Changing a nanobody against SixA

The target is SixA, a phosphohistidine phosphatase from Pseudomonadota. The site is a patch of helices and loops that mixes charged side chains, hydrophobic surface and exposed backbone.

Target sequence: MDLILWRHADAVDSSPDHLRPLSAKGVDQATRVANWLKLSLPQQHYRLIVSPALRTQSTARALSEHFETNRLLAVGGSAEDIIKASQWPHSPLPVIIVGHQPTLGQVASLLIAGQKDSWSIKKGAIWWLTYRERRDSPQVVLRAVLNPDMV

Starting nanobody sequence: EVQLVESGGGLVEAGGSLRLSCVASGLTSDIFIMAWFRQVPGQEREFVSHIDTILGRKYYADSVKGRFTISRDNAKNAMYLQMNELKPDDTAVYYCAASKSLDRRLKKPSDYDFWGQGTQVTVSS

Backbone model:
């Protein structure tokens, strides 16, 4: 199974929080990462699950107009709820989660290290995790970390 | 609400074996770790072992490594503790516990949200 954690791109500092739009920088960040994802994934052969916040919705739209909105991914949600929503470690499709810090960093640390820590995921970045079984031994592989300024 | 019911305690001779069971019921989809603790009268509850519900990762206290094996049956919402090579020092009330958090460092009683009533294990010389 593949799980892609995608932090929303840079957003304007405005109110109310859930309606904060992407900045011009954020639009560029989301576009760059989305273009890389399109080259790395079969079109429409994944689940795209997105937080209700405008900045996460707008980030996801750089990749696809078709995605699921899930309130459990909202600001203040738990890393455990994101893991459940993704169907980790057994989903038939790759899953892309578009969400927020600190929760995405906590998901990464829980799945890789087994500890809930505040790992830093940059705005607009993706962390790509792969689950596999080798001789009935579960393994979590960090396949890629991609920051927007690298593409 | 989550309810936890332990069973399988009893009296056993040193060097013997017991298997403890814990069955979870209620809102079990919110449980990410299930654990065994034990308590001797006048002492705090001591961590024995836990298993996560996502990857089945298992962790043991040093005092039980190699002798105790934790396992889970997802179909039955059940957790087990196979206790081999039992020693008099293993005598305690054994508690099943569950947490809504998925962290391998959950080794304190305060880290757990739900508790069973306990089952007595007595190891005689």
């Amino acid at each position: 199974m593949d799980l892609i954690l995608w932090r929303h791109a840079d957003a304007v500092d405005s109110s109310p929080d859930h309606l904060r739009p992407l900045s011009a920088k954020g639009v560029d960040q989301a576009t760059r990462v989305a273009n890389w994802l399109k080259l790395s994934l079969p079109q429409q052969h994944y689940r795209l699950i997105v937080s209700p916040a405008l900045r996460t919705q707008s980030t996801a739209r750089a990749l696809s107009e078709h995605f699921e909105t899930n309130r459990l991914l909202a600001v203040g949600g738990s890393a455990e709820d994101i893991i459940k929503a993704s169907q980790w470690p057994h989903s038939p499709l790759p899953v892309i989660i578009v969400g927020h810090q600190p929760t995405l960093g906590q998901v990464a640390s829980l799945l890789i290290a087994g500890q809930k820590d505040s790992w830093s995921i940059k705005k607009g970045a993706i962390w790509w995790l792969t689950y596999r079984e080798r001789r009935d031994s579960p393994q979590v592989v960090l396949r890629a970390v991609l920051n927007p300024d690298m593409v | 609400e989550v309810q936890l019911v332990e069973s399988g305690g009893g009296l056993v001779e040193a060097g013997g074996s017991l298997r403890l069971s814990c069955v979870a019921s209620g809102l079990t989809s919110d449980i990410f770790i299930m654990a065994w603790f034990r308590q001797v009268p006048g002492q705090e509850r001591e961590f024995v072992s836990h298993i996560d519900t996502i990857l089945g990762r298992k962790y043991y206290a040093d005092s039980v490594k190699g002798r105790f094996t934790i396992s889970r049956d997802n179909a039955k919402n059940a957790m087990y503790l196979q206790m081999n090579e039992l020693k008099p020092d293993d005598t305690a009330v054994y508690y099943c516990a569950a947490s809504k958090s998925l962290d391998r460092r959950l080794k304190k009683p305060s880290d757990y949200d739900f508790w069973g009533q306990g089952t007595q294990v007595t190891v005689s010389s």

Numbering is sequential along each chain and follows no antibody scheme. All the structures and outcomes here are computed rather than measured, so real binding may differ.

At the start, the nanobody's CDR1 loop rests Phe32 against target Glu80. In CDR2, Ile54 meets target Trp88, Leu55 lies against target Pro89 and Tyr131, and Arg57 hydrogen-bonds to the backbone of target Leu110. CDR3, from Ser101 to Arg105, stretches from target Glu80 to the target loop spanning Gly114 to Asp117. Each mutant is made from, and compared with, the best nanobody so far, which we call the template.

Problem. Is Ser101Pro an upgrade?

Solution. No, it is predicted to be a large downgrade. Ser101 hydrogen-bonds to target Glu80, and the mutant cannot be placed on the target with confidence. Proline has no hydroxyl and also constrains the backbone, and either could explain the loss.

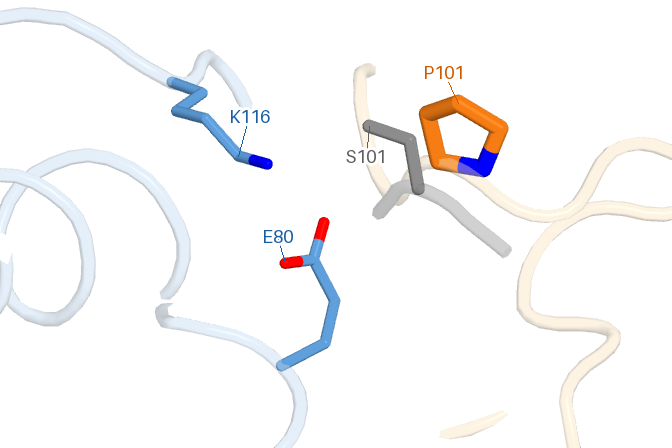
Ser101Pro is shown with the old side chain in gray, the new one in orange, and target Glu80 and Lys116 in blue. Here and below, any dashes link polar atoms that lie close in one sampled model; the text counts only contacts that most of the models share.

Problem. Phe32Tyr/Leu102Lys: keep or toss?

Solution. Toss; predicted binding worsens greatly. In the template, both residues touch target Glu80, and Leu102 also bonds to it through the backbone and leans on target Leu110. The mutant has no reliable bound position. A charge may sit badly against that target leucine, but we cannot separate the two changes.

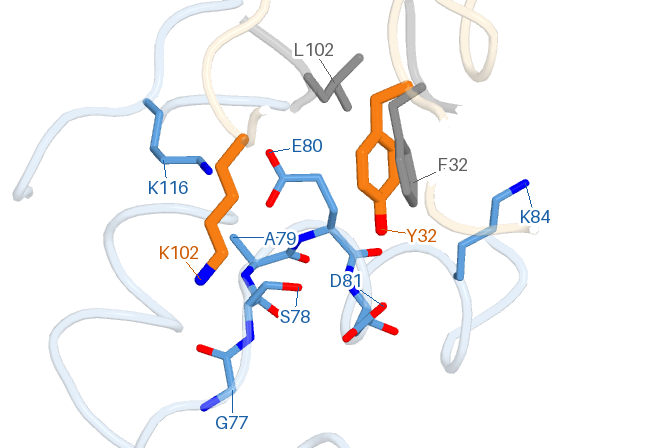
Phe32Tyr/Leu102Lys is laid onto the template's pose, near target Glu80, Lys84 and Lys116.

Problem. Would dropping Phe32Glu from the panel mean missing a better binder?

Solution. No, drop it; binding is expected to decline sharply. The ring that lies against target Glu80 becomes a carboxylate, and no convincing complex emerges. Repulsion between neighbouring acids is a plausible cause.

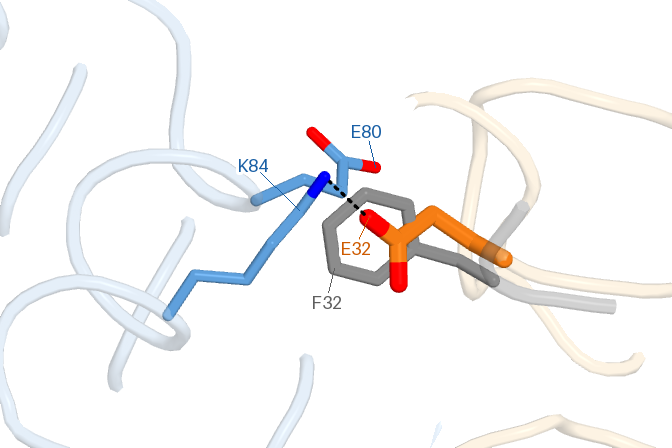
Phe32Glu is shown with target Glu80 and Lys84.

Problem. Is Ser29Asp/Phe32Gly an upgrade?

Solution. Yes, a predicted upgrade, and both changes enter the template. Ser29 only grazes target Lys84, whereas Asp29 hydrogen-bonds to it through its own backbone. Gly32 gives up the packing on target Glu80 and makes no steady contact. Elsewhere, binder Asp103 gains packing on target Lys116, while binder Arg104 loses a hydrogen bond to target Gln115. An acid near lysine may help, or glycine may let CDR1 settle differently; neither change can claim the credit alone.

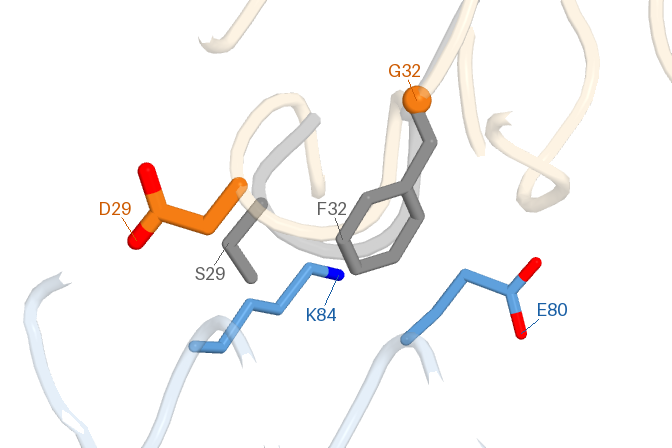
Ser29Asp/Phe32Gly is shown with target Glu80 and Lys84.

Problem. Asp103His/Arg104Thr: keep or toss?

Solution. Toss; modelled binding is far worse. Asp103 lies against target Gln115 and Lys116 and bonds to the latter's backbone. Arg104 touches target Gly114 and Gln115, pairing backbone to backbone with the glycine. The mutant's placement is uncertain, so we can only suspect that one or both changes upset the fit along this loop.

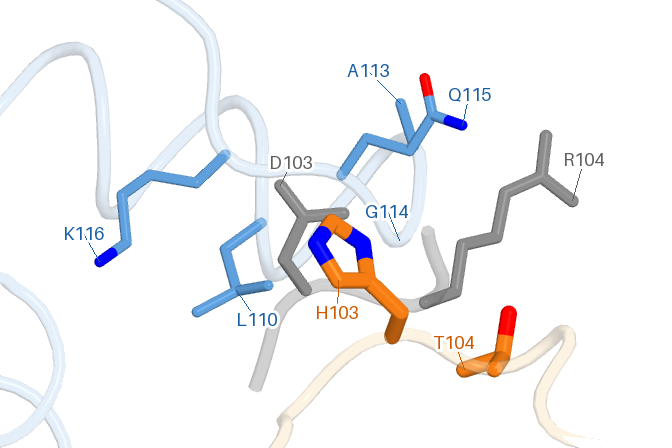
Asp103His/Arg104Thr is shown with target Gly114, Gln115 and Lys116.

Problem. Suppose we leave out Asp29Tyr. Do we miss a better binder?

Solution. No, it is predicted to bind about the same, and Asp29 stays. Tyr29 keeps the backbone hydrogen bond to target Lys84 and adds packing against it. That bond needs no particular side chain, which may explain the tolerance, and the negative charge appears dispensable.

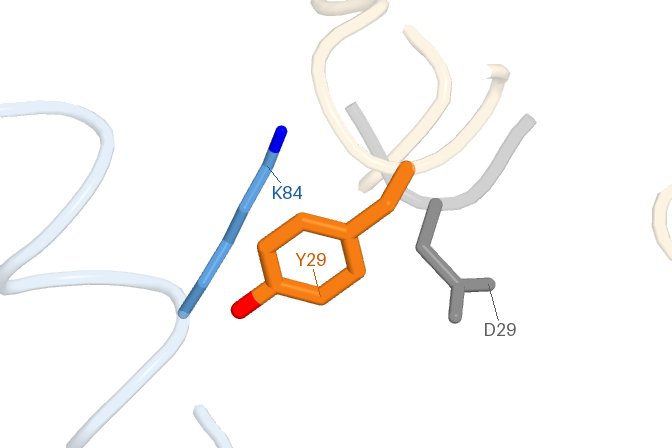
Asp29Tyr is shown with target Lys84.

Problem. Is Ser101Leu an upgrade?

Solution. No, it is computed to be a steep downgrade. Leucine's side chain cannot reproduce serine's hydrogen bond to target Glu80, and the mutant finds no dependable position. Since leucine lacks proline's backbone constraint, the two results together suggest that serine's small size or its hydroxyl matters.

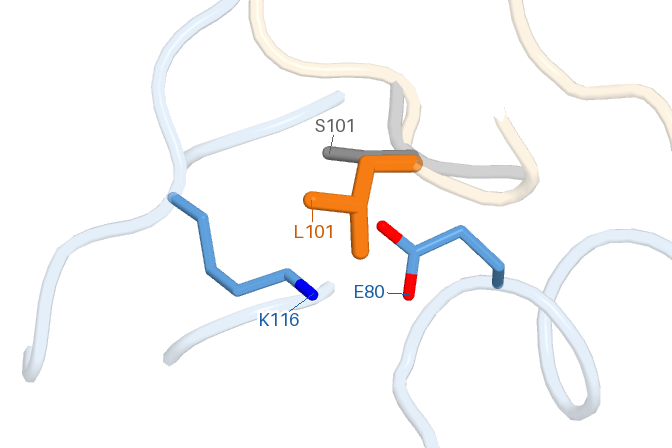
Ser101Leu is shown with target Glu80 and Lys116.

Problem. Leu102Gln/Arg105Ile: keep or toss?

Solution. Toss; expected binding falls a long way. In the template, Leu102 nestles against target Glu80, Ile83 and Leu110. Arg105 touches target Gln115, bonds to the backbone of target Lys116 and forms a salt bridge with target Asp117. The new contacts cannot be read reliably, but both changes look mismatched: a polar amide faces a largely hydrophobic patch, and a hydrocarbon replaces an acid's partner.

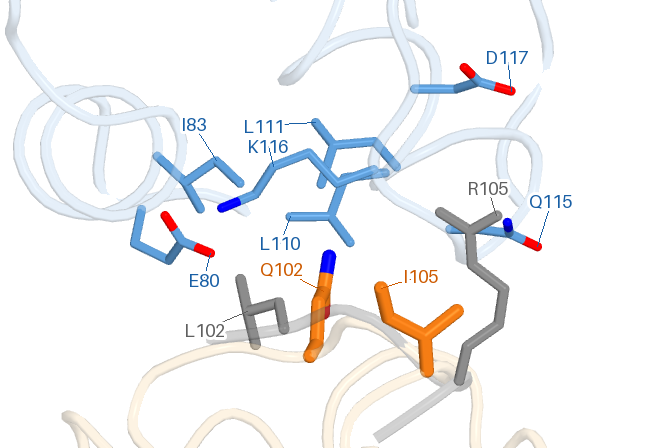
Leu102Gln/Arg105Ile is shown with target Glu80, Ile83, Leu110 and Gln115 to Asp117.

Problem. Would passing over Ile54Glu/Asp103Leu cost us a better binder?

Solution. No, let it go; predicted binding declines severely. Ile54 rests on target Trp88, Asp103 bonds to the backbone of target Lys116, and the mutant has no trustworthy bound arrangement. Putting charge against the aromatic ring could be costly, as could removing the polar group at binder position 103.

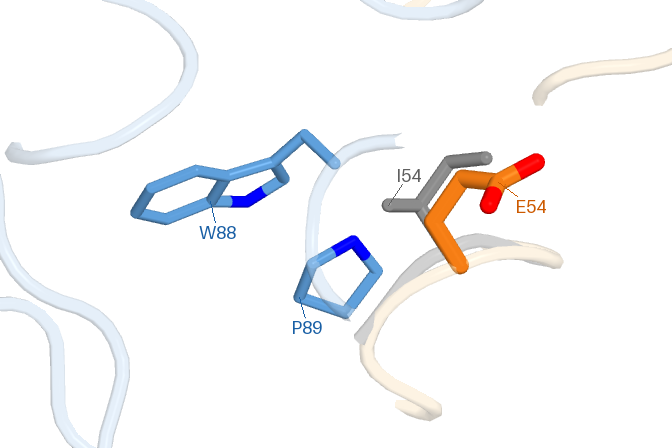
Ile54Glu is laid onto the template's pose, beside target Trp88 and Pro89.

Problem. Is Gly32Phe/Ser101Leu an upgrade?

Solution. No, the prediction is a major downgrade. Phenylalanine returns where glycine makes no steady contact, the serine that bonds to target Glu80 goes, and the complex becomes uncertain. Ser101Leu alone is already very damaging in this template, so it probably suffices here; restoring the ring brings no rescue.

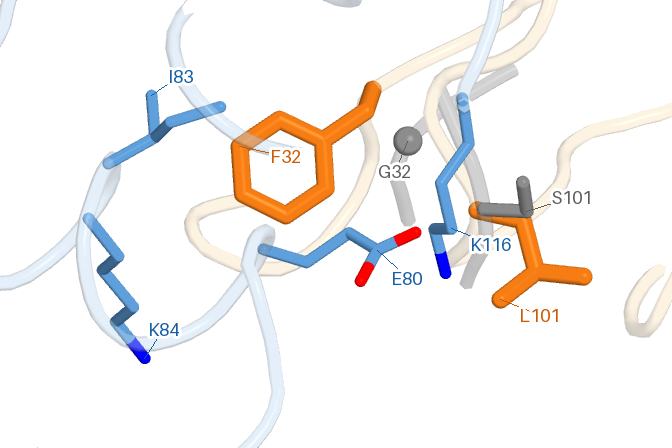
Gly32Phe/Ser101Leu is shown with target Glu80, Ile83, Lys84 and Lys116.

Problem. Arg57Gln/Arg104Gly: keep or toss?

Solution. Toss; computed binding is much weaker. Arg57 reaches the backbone of target Leu110, and Arg104 lies along target Gly114 and Gln115. Without them, no clear binding position emerges. Glutamine may be too short to make the bond, or glycine may leave CDR3 too flexible.

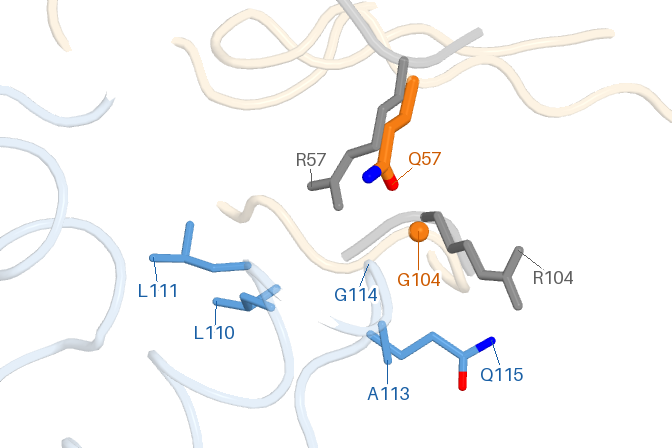
Arg57Gln/Arg104Gly is shown with target Leu110, Leu111, Gly114 and Gln115.

Problem. If Asp30Glu/Ser101Arg leaves the panel, do we lose a better binder?

Solution. No, drop it; binding is predicted to fall steeply. Asp30 forms a salt bridge with target Lys84, and Ser101 bonds to target Glu80. In principle both replacements suit those charged partners, yet the mutant cannot be confidently positioned. Arginine's bulk is the likelier culprit, given the other replacements of Ser101, though it is not tested alone.

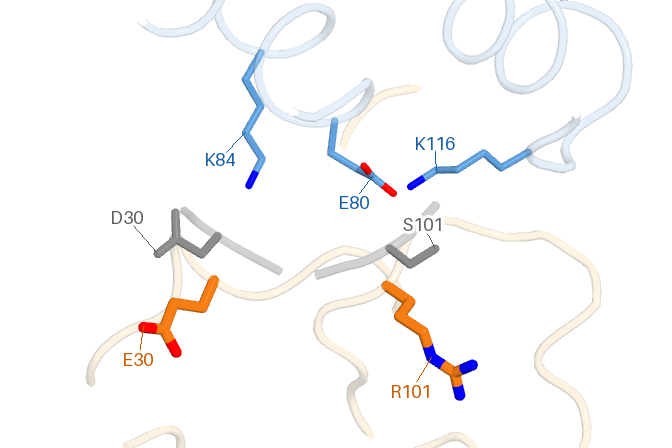
Asp30Glu/Ser101Arg is shown with target Glu80, Lys84 and Lys116.

Problem. Is Arg104Lys/Arg105Val an upgrade?

Solution. No, a predicted downgrade. Lys104 preserves arginine's contacts with target Gly114 and Gln115 and adds a hydrogen bond to the backbone of target Ala113. Val105 still touches target Gln115, but loses the bond to target Lys116 and the salt bridge with target Asp117. Those losses point to binder position 105 as the probable cause.

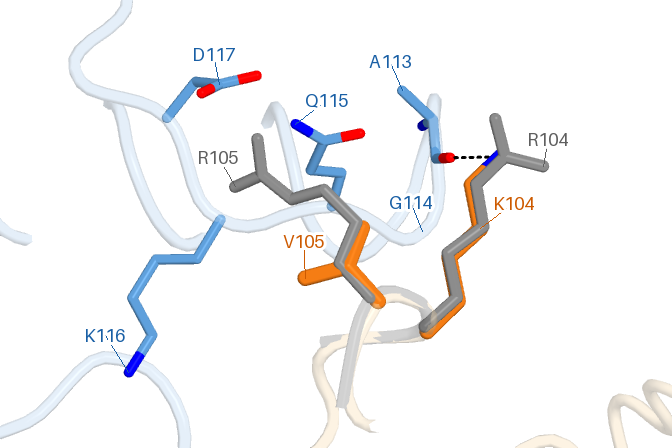
Arg104Lys/Arg105Val is shown with target Ala113 to Asp117.

Problem. Lys100Arg/Arg105Gln: keep or toss?

Solution. Toss; modelled binding worsens. Binder position 100 only brushes target Glu80 with either side chain. Gln105, like valine, keeps the packing on target Gln115 and loses the links to target Lys116 and Asp117. Polarity alone seems a poor substitute for arginine's reach and charge.

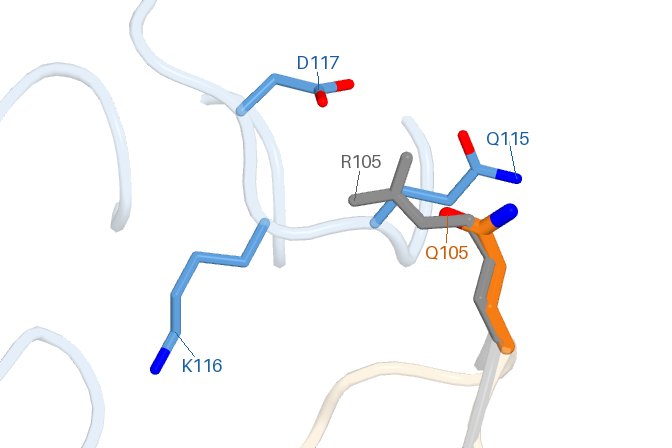
Arg105Gln is shown with target Gln115, Lys116 and Asp117.

Problem. Would dropping Leu55Gln mean missing a better binder?

Solution. Yes, keep it; it is predicted to bind better and becomes the template. Leu55 lies against target Pro89 and Tyr131, whereas Gln55 hydrogen-bonds to target Trp88 and the backbone of target Leu111. An amide can both donate and accept hydrogen bonds, so it probably satisfies polar groups in this hydrophobic-looking corner that leucine cannot.

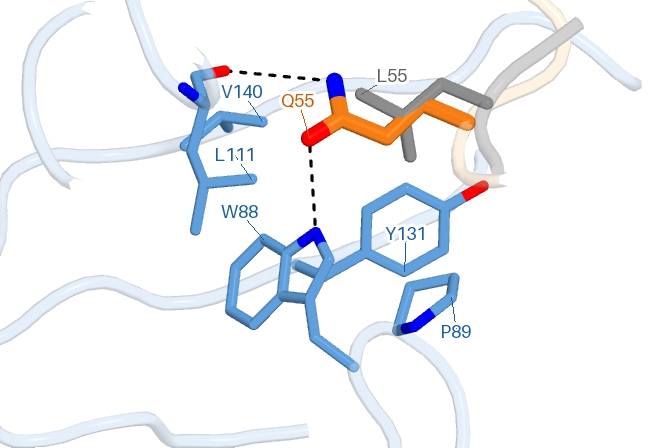
Leu55Gln is shown with target Trp88, Pro89, Leu111 and Tyr131.

Problem. Is Asp30Trp/Arg104Val an upgrade?

Solution. Yes, a computed upgrade, and both changes are carried forward. Asp30's salt bridge with target Lys84 disappears, and Trp30 finds no lasting contact. Val104 keeps the backbone pairing and packing with target Gly114, but loses arginine's contacts with target Ala113 and Gln115. These local losses do not explain the gain. Nearby, however, binder Ile31 now packs against target Glu80 and Ile83, and binder Asp29 recovers its backbone bond to target Lys84, absent in the preceding template. CDR1 may be seated better, though neither change is isolated.

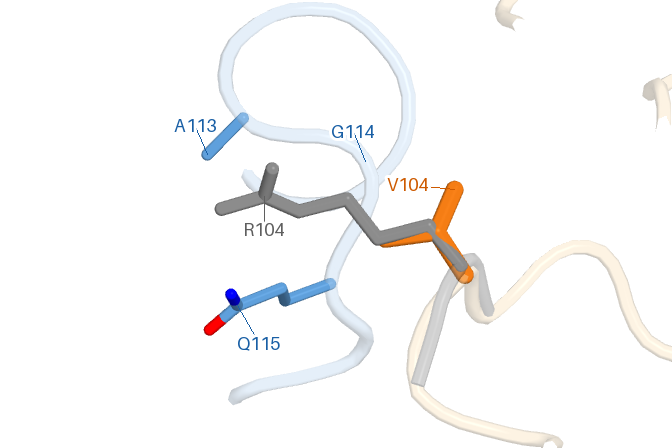
Arg104Val is shown with target Ala113, Gly114 and Gln115.

The best design overall is therefore Ser29Asp/Asp30Trp/Phe32Gly/Leu55Gln/Arg104Val. It is predicted to bind far better than the starting nanobody, with moderate confidence in the modelled interface.

Final sequence: EVQLVESGGGLVEAGGSLRLSCVASGLTDWIGIMAWFRQVPGQEREFVSHIDTIQGRKYYADSVKGRFTISRDNAKNAMYLQMNELKPDDTAVYYCAASKSLDVRLKKPSDYDFWGQGTQVTVSS

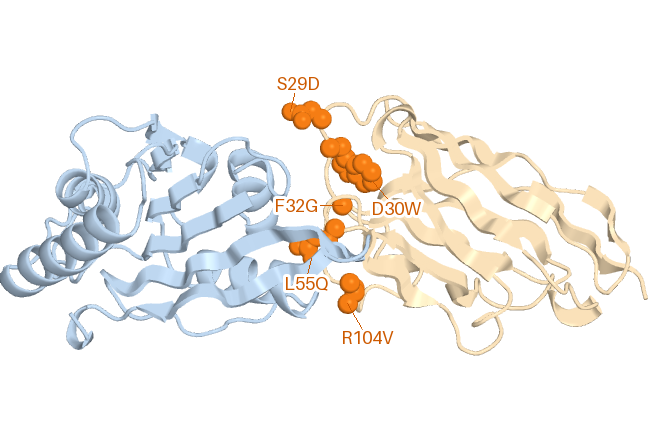
The whole final complex is shown with the target in pale blue, the binder in pale orange, and side chains that differ from the start as orange spheres.

So what does SixA want from a binder? In CDR3, the predictions favor a small hydrogen-bonding serine at 101 for target Glu80, a hydrophobic leucine at 102 for target Ile83 and Leu110, and a long, positive arginine at 105 for target Asp117. They also favor keeping Asp103 against the backbone of target Lys116. Of these positions, only 101 is tested on its own. Binder position 104 pairs with target Gly114 through its backbone and need not be arginine.

In CDR2, the predictions favor an amide at 55 to link target Trp88 and Leu111 and, less certainly, arginine at 57 to reach the target backbone from Leu110 to Ile112. In CDR1, they favor a loop that brings Ile31 against target Glu80, Ile83 and Lys84 and offers the backbone of residue 29 to that lysine. They argue against proline or bulky side chains at binder position 101, an acid at 32 and an uncharged residue at 105, and, more tentatively, against polar or charged replacements for binder Leu102 and Ile54.